Q: A lone histidine sits amid the mostly helical binding site on this target, an amidase from Acidobacteriota, or possibly one domain of it.

The target sequence is: MDPNLTSPPVTPLAADLLQHVQVLSTTMRIHDLTIDKPEIIEYLRRIAPSKQEIALVHALEVGITEMQARRERRH

The starting antibody Fv is: VH: EVQLVESGGGLVQPGGSLRLSCAASGYTISEYPINWVRQAPGKGLEWVGWIDSDIGAKTYAADFKRRFTFSLDTSKSTAYLQMNSLRAEDTAVYYCAKQITIIEHYTRVIDVWGQGTLVTVSS VL: DIQLTQSPSSLSASVGDRVTITCSASQDGGKNLNWYQQKPGKAPKVLIYFASSLMSGVPSRFSGSGSGTDFTLTISSLQPEDFATYYCQQNYLVIITFGQGTKVEIK

Predicted starting complex, target first:
Amino acid sequence: MDPNLTSPPVTPLAADLLQHVQVLSTTMRIHDLTIDKPEIIEYLRRIAPSKQEIALVHALEVGITEMQARRERRH
Amino acid sequence: EVQLVESGGGLVQPGGSLRLSCAASGYTISEYPINWVRQAPGKGLEWVGWIDSDIGAKTYAADFKRRFTFSLDTSKSTAYLQMNSLRAEDTAVYYCAKQITIIEHYTRVIDVWGQGTLVTVSS
Amino acid sequence: DIQLTQSPSSLSASVGDRVTITCSASQDGGKNLNWYQQKPGKAPKVLIYFASSLMSGVPSRFSGSGSGTDFTLTISSLQPEDFATYYCQQNYLVIITFGQGTKVEIK
Repeated sequence: MDPNLTSPPVTPLAADLLQHVQVLSTTMRIHDLTIDKPEIIEYLRRIAPSKQEIALVHALEVGITEMQARRERRH
Repeated sequence: EVQLVESGGGLVQPGGSLRLSCAASGYTISEYPINWVRQAPGKGLEWVGWIDSDIGAKTYAADFKRRFTFSLDTSKSTAYLQMNSLRAEDTAVYYCAKQITIIEHYTRVIDVWGQGTLVTVSS
Repeated sequence: DIQLTQSPSSLSASVGDRVTITCSASQDGGKNLNWYQQKPGKAPKVLIYFASSLMSGVPSRFSGSGSGTDFTLTISSLQPEDFATYYCQQNYLVIITFGQGTKVEIK
């Protein structure tokens, strides 16, 4: 008898992180993220499919740069 | 072979304007960002900014934001740097350079440079 | 903007010497740092990206290391064609900056 063999191996990290964005120590992973924002969709639709991921990362960098600039002005 | 050739440099008086051209060959100019980098005589490299028309983005270094403007004409395979209100300290060799993004880390690399065009701002 | 300070500003070395150039960043940008070589009268050429990755065609005597704020370019055995000025360049976010350069001269 081994009652531990009836227990599923539970790794709650994966279940708790079924949210669509996981931030790790040196990387960020995005899984199955669905975005229903028309302005974002239209922006990316104008961009060649091969560049859409680069454009998304660039938009995040611009946004972060602006948020950091706002923080510096308050400080 | 990918090539970039700058032109339009020359002597201009302080307060004047000048438009530099960057002619691209061997690739479609809109596929990759174009950087502008300058180098004053005997000095180091100074980034002016970049344009990526495919993603609709321009970024200028702070010192140039009010005086310099980037544009791109894909039908002529040419990028432009419009410089206004020129000062003596704008005297430099101006490079245009192609940028790539290495997807694994989204690392931007300036991989192909032109040979530069000299702008001299002097009375 | 991230400021980059290279050290030394210049150095003299002989063919065969091991040369080490450092670059210090004012902010932690991870490994988002590139190295360029510029020979007199020529445009710059990228050697290393992402702190330590060699560009295609760059000789293996060039190597890069570092992360965060402190970075090193090493030339293991200096060759005659390596006398040049070397620049570090950060691309942490959308703003690009260059270090002031390190001139490597023949002794």

How do they meet?

A: Every structure and binding effect here comes from computation, not measurement. Binder residues carry HC or LC for heavy or light chain, target residues have no prefix, and numbering is sequential along each chain.

HC W50 and HC I55 lie against that histidine, H58, and HC I55 also reaches Y43, I47 and A55. HC D52 and HC D54 form salt bridges with K51. CDR-H3 covers E53, I54 and V57 and pairs HC R108 with E61, while CDR-L3 rests on E61, V62, I64 and T65.

Q: If HC I55G + LC V94E go in for the first round, is the complex more or less stable?

A: Far less stable, in the prediction, with no reliable placement of the binder. Glycine removes the side chain touching I47, A55 and H58. Glutamate replaces a valine lying against E61, V62 and T65, and may be repelled by E61. Either change could be responsible.

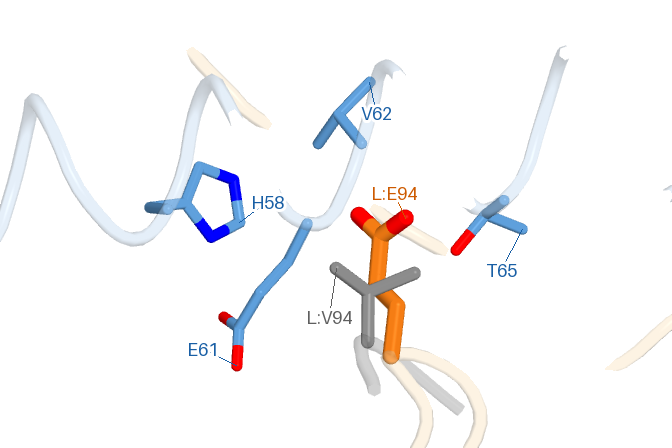
LC V94E, overlaid on the earlier pose near H58, E61, V62 and T65, with the old side chain gray, the new one orange and target residues blue. The close-ups each come from a single predicted structure, whose polar contacts are dashed; the discussion ignores those that don't recur across predictions.

Q: Is binding lost with HC E31D + LC L93H?

A: Yes, predicted binding declines, and the pose becomes uncertain. HC E31 makes a backbone hydrogen bond with K51, which aspartate could in principle keep. LC L93 rests on E61 and I64, where a more polar ring may fit poorly.

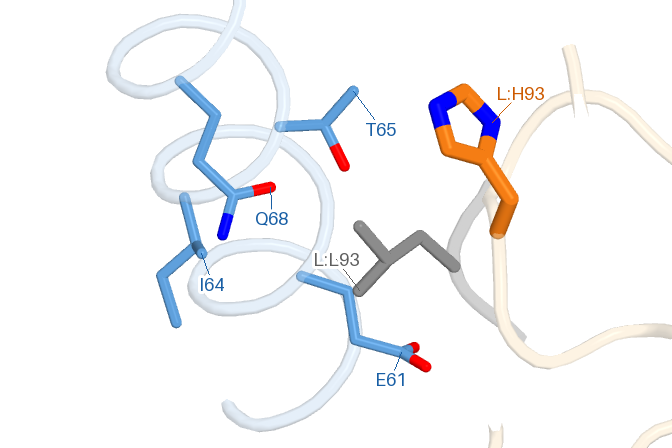
LC L93H beside E61, I64, T65 and Q68.

Q: Is the HC I103L + HC Y106F variant predicted to bind more strongly?

A: No, it appears comparable, so the starting design remains the current lead. Leucine touches I54 as isoleucine does. Phenylalanine gives up the hydrogen bond to E53 but still covers E53 and V57, suggesting that the hydroxyl adds little.

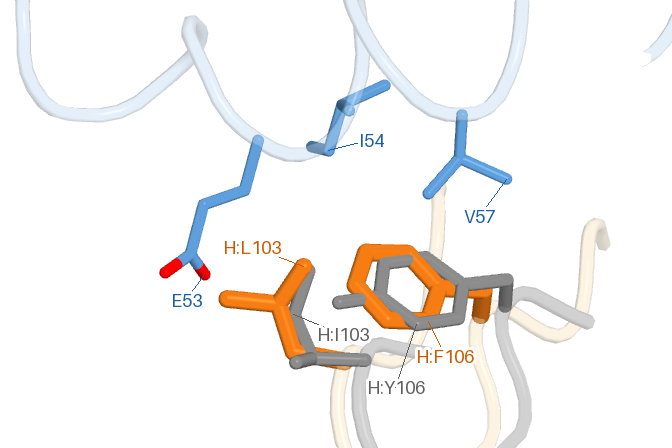
HC I103L + HC Y106F with E53, I54 and V57.

Q: Does HC A57P + HC Y106G gain or lose affinity against the current lead?

A: It loses a great deal of predicted affinity, and no dependable pose emerges. Glycine strips away the ring covering E53 and V57. HC A57 only grazes H58, but proline might also distort CDR-H2.

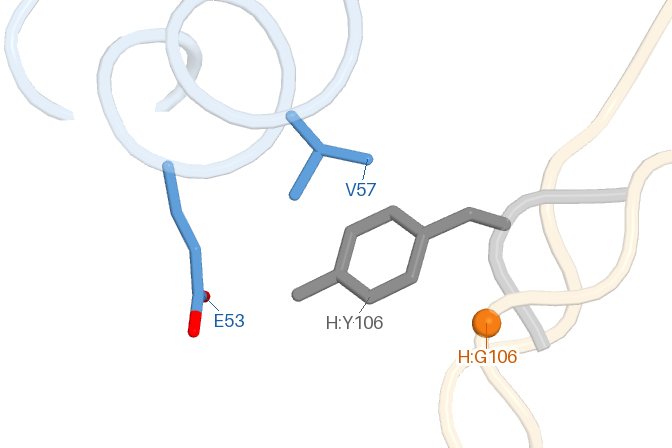
HC Y106G beside E53 and V57.

Q: Tighter or looser binding after HC P33G + HC G56L?

A: Tighter, as modelled, and this becomes the current lead. HC position 33 makes no lasting contact either way. At HC position 56, leucine reaches Y43 and R46, where glycine has no steady contact. Covering a tyrosine ring and an arginine's carbon chain plausibly helps, though the two changes are not separated.

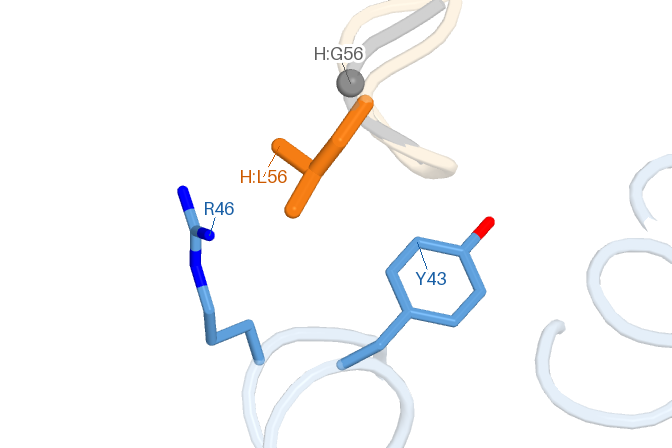
HC G56L beside Y43 and R46.

Q: Would you expect HC Y106R + LC L93Y to help the binder engage?

A: No, it should hinder engagement severely, and the binder cannot be placed with confidence. Arginine might seem to suit E53, but it sacrifices the ring on V57. Tyrosine may be too bulky for leucine's place against E61 and I64.

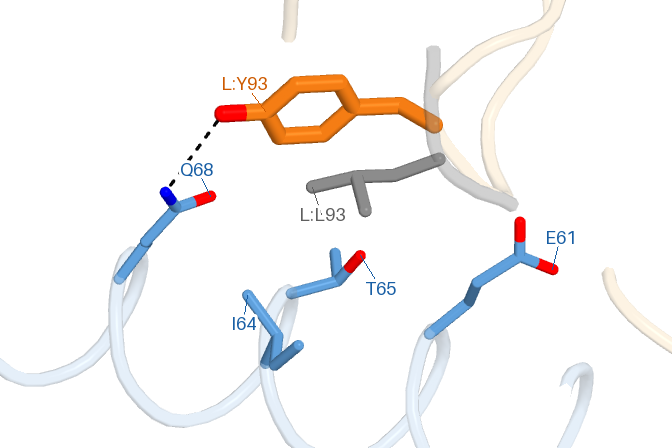
LC L93Y near E61, I64, T65 and Q68.

Q: With HC D54S + LC V94I, is the complex more or less stable?

A: More stable, by prediction, and both changes carry forward. Serine still touches K51 but gives up the salt bridge, which therefore seems dispensable. Isoleucine keeps valine's contacts with E61, V62 and T65, and its extra carbon may fill the space better. HC L56 also gains I47, so the credit is hard to divide.

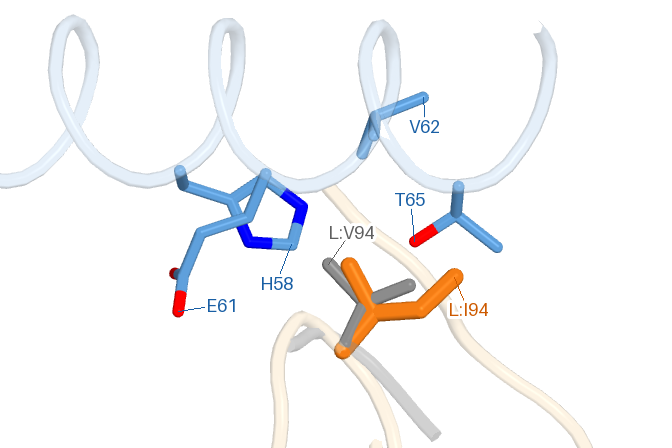
LC V94I among H58, E61, V62 and T65.

Q: Does HC L56Q + LC L93Y cost any binding?

A: Yes, computed binding falls sharply. Glutamine keeps R46 and I47 but loses Y43. Tyrosine leaves E61 and I64 and merely brushes T65 and Q68. Both patches may prefer leucine's compact, nonpolar shape.

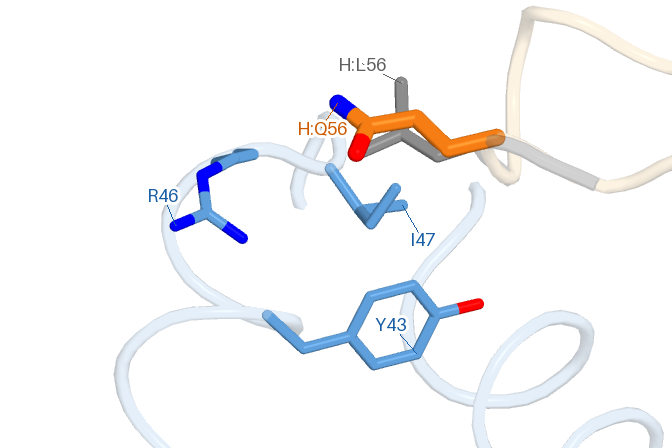
HC L56Q beside Y43, R46 and I47.

Q: Is HC E31R + HC Y106L predicted to strengthen binding?

A: No, it appears to bind more weakly. The backbone hydrogen bond with K51 survives the arginine. In the current lead, HC Y106 spans E53, I54 and V57, whereas leucine reaches only V57, and HC I103 loses I54 too. A broad ring may help seat the whole loop.

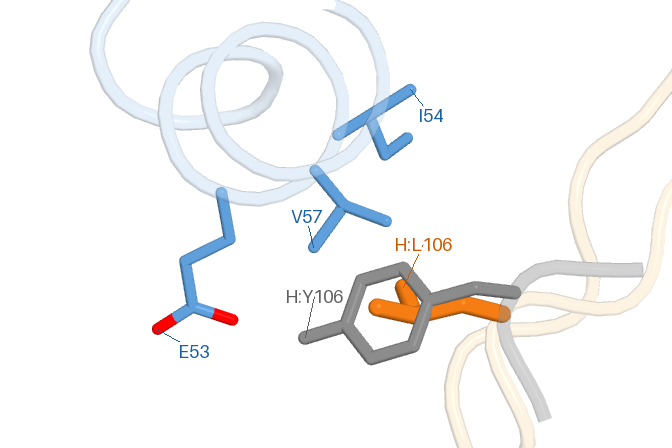
HC Y106L with E53, I54 and V57.

Q: Explain whether HC W50L + HC K58I gains or loses affinity.

A: It gains predicted affinity and becomes the current lead. The contacts do not explain why: tryptophan's contact with H58 disappears, and HC position 58 has no steady hold on the target before or after.

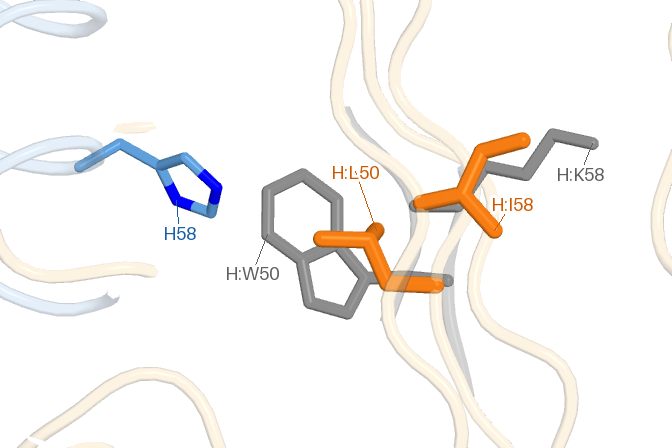
HC W50L + HC K58I with the target's H58.

Q: Tighter or looser with LC L93Q + LC I94N?

A: Looser, in the model. Glutamine trades E61 and I64 for T65 and a hydrogen bond to Q68. Asparagine hydrogen-bonds to H58 and keeps E61 and V62, but loses T65. HC I55 picks up I54. The new polar bonds apparently fail to repay the lost nonpolar packing, perhaps because amides must shed water to form them.

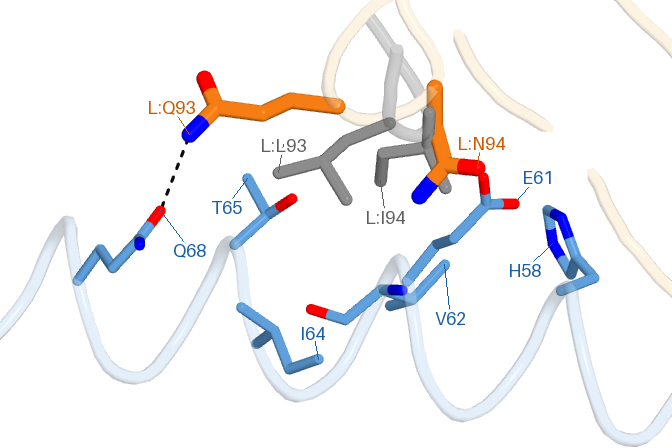
LC L93Q + LC I94N with H58, E61, V62, I64, T65 and Q68.

Q: Should HC S54R + HC Y106F help engagement?

A: No, it is expected to hinder it greatly. Arginine puts a positive charge beside K51, where serine is neutral, and HC E31 loses its bond to that lysine, although HC I55 gains I54. Phenylalanine keeps the ring contacts without the E53 hydrogen bond. Since it is tolerated in an earlier round, repulsion is the likelier cause.

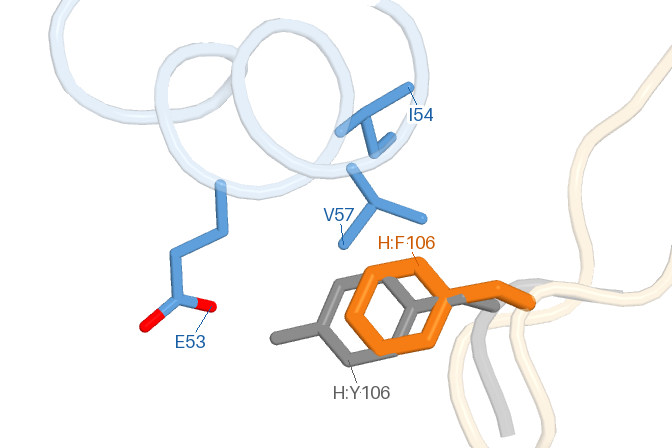
HC Y106F beside E53, I54 and V57.

Q: Would HC S54N + LC I94G make the complex more or less stable?

A: Much less stable, as computed. Asparagine retains serine's contact with K51. Glycine, however, only skims E61, where isoleucine covers H58, E61, V62 and T65. Uncovering that helix face probably costs the most.

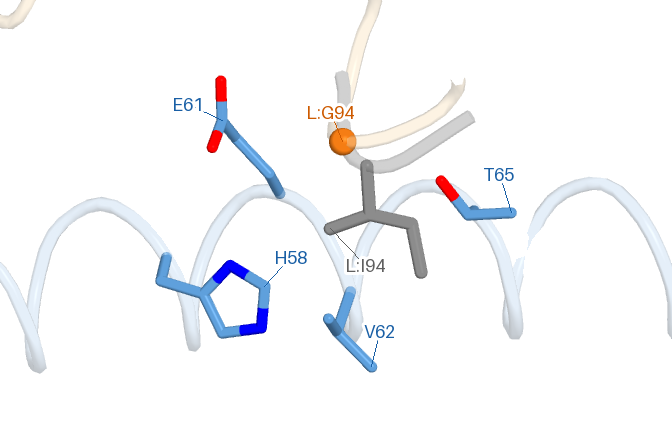
LC I94G near H58, E61, V62 and T65.

Q: Is binding lost with HC L56A + LC L93A?

A: Yes, predicted binding drops steeply. HC A56 hardly reaches Y43 and I47 and loses R46, while LC A93 lets go of E61 and I64. HC I55 gains I54. Alanine is nonpolar too, so side-chain reach seems to matter at one or both positions.

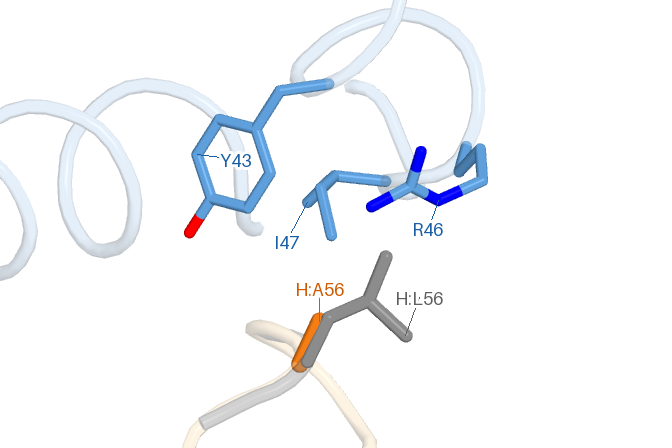
HC L56A near Y43, R46 and I47.

Q: Is the HC Y32G + HC Y106G variant predicted to bind more strongly?

A: No, it appears far weaker. HC position 32 loses a faint touch on K51, and HC position 106 abandons E53, I54 and V57, just grazing E61. HC I55 gains I54 and LC I94 gains a backbone hydrogen bond with E61, but these do not compensate. Lost ring packing and floppier loops could both contribute.

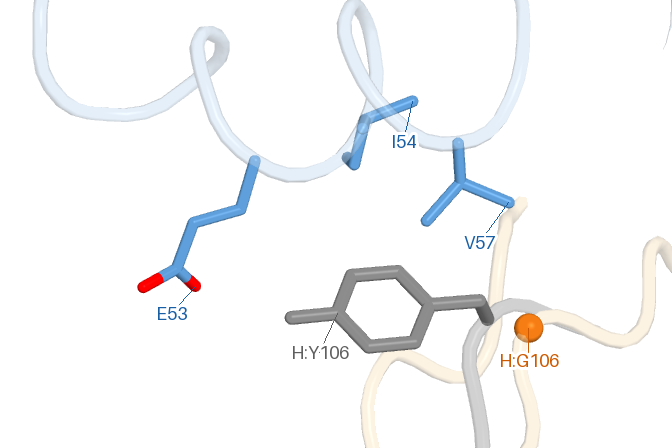
HC Y106G with E53, I54 and V57.

Q: Does LC L93F + LC I94L gain or lose affinity?

A: It loses modelled affinity. Phenylalanine keeps I64 but drops E61, and leucine keeps E61, V62 and T65 but drops H58. HC I55 again picks up I54. Both replacements are hydrophobic, which suggests that this patch also selects for shape.

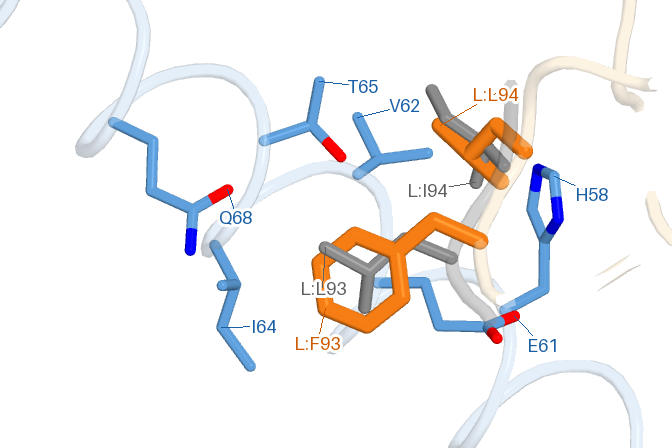
LC L93F + LC I94L with H58, E61, V62, I64, T65 and Q68.

Q: Tighter or looser after HC Y32F + HC Y106F?

A: Neither, really, by prediction, so the current lead stays. HC position 32 still just brushes K51. HC F106 covers E53, I54 and V57 without tyrosine's hydrogen bond, so both hydroxyls seem expendable.

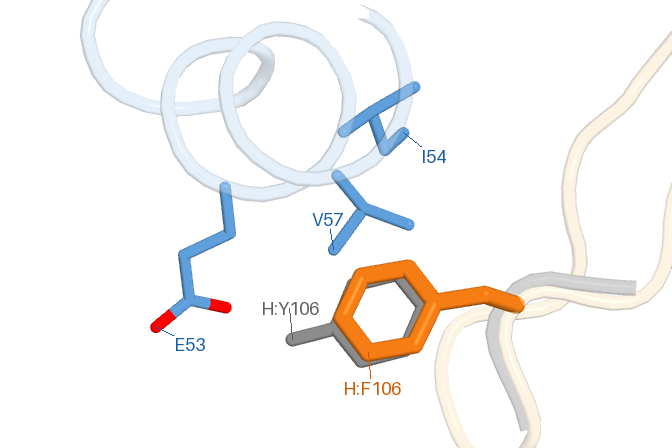
HC Y106F near E53, I54 and V57.

Q: Which design comes out best overall?

A: The one carrying HC P33G + HC W50L + HC D54S + HC G56L + HC K58I + LC V94I. It is predicted to bind far better than the start, with a confidently modelled interface.

Its sequence is: VH: EVQLVESGGGLVQPGGSLRLSCAASGYTISEYGINWVRQAPGKGLEWVGLIDSSILAITYAADFKRRFTFSLDTSKSTAYLQMNSLRAEDTAVYYCAKQITIIEHYTRVIDVWGQGTLVTVSS VL: DIQLTQSPSSLSASVGDRVTITCSASQDGGKNLNWYQQKPGKAPKVLIYFASSLMSGVPSRFSGSGSGTDFTLTISSLQPEDFATYYCQQNYLIIITFGQGTKVEIK

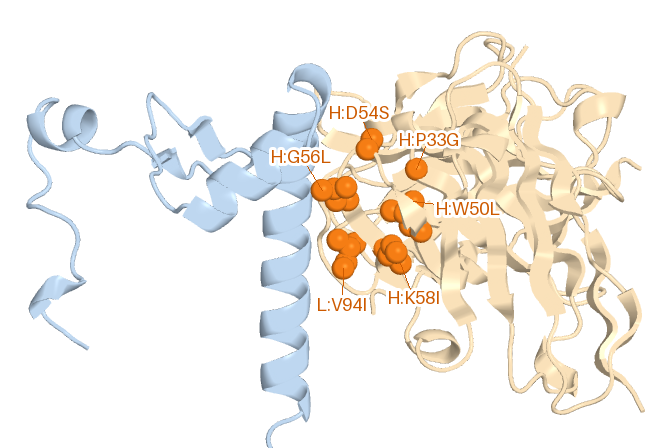
The whole final complex, with the target pale blue, the binder pale orange and side chains that differ from the start as orange spheres.

Q: What does this target want from a binder?

A: The predictions favor well-fitted nonpolar side chains along its helices, though paired changes make each preference an inference. They favor leucine at HC position 56 over Y43, R46 and I47, and tyrosine or phenylalanine at HC position 106 over E53, I54 and V57. In CDR-L3 they favor LC L93 against E61 and I64, and the beta-branched LC I94 against H58, E61, V62 and T65.

Around these, HC I55 and HC A57 meet H58, HC T101 and HC I103 cover I54, HC R108 pairs with E61, and HC E31 and the small, neutral HC S54 sit by K51.

The predictions argue against trimming the main packing residues to glycine or alanine, removing the ring at HC position 106, putting polar or aromatic residues in place of the CDR-L3 pair, and bringing a positive side chain close to K51.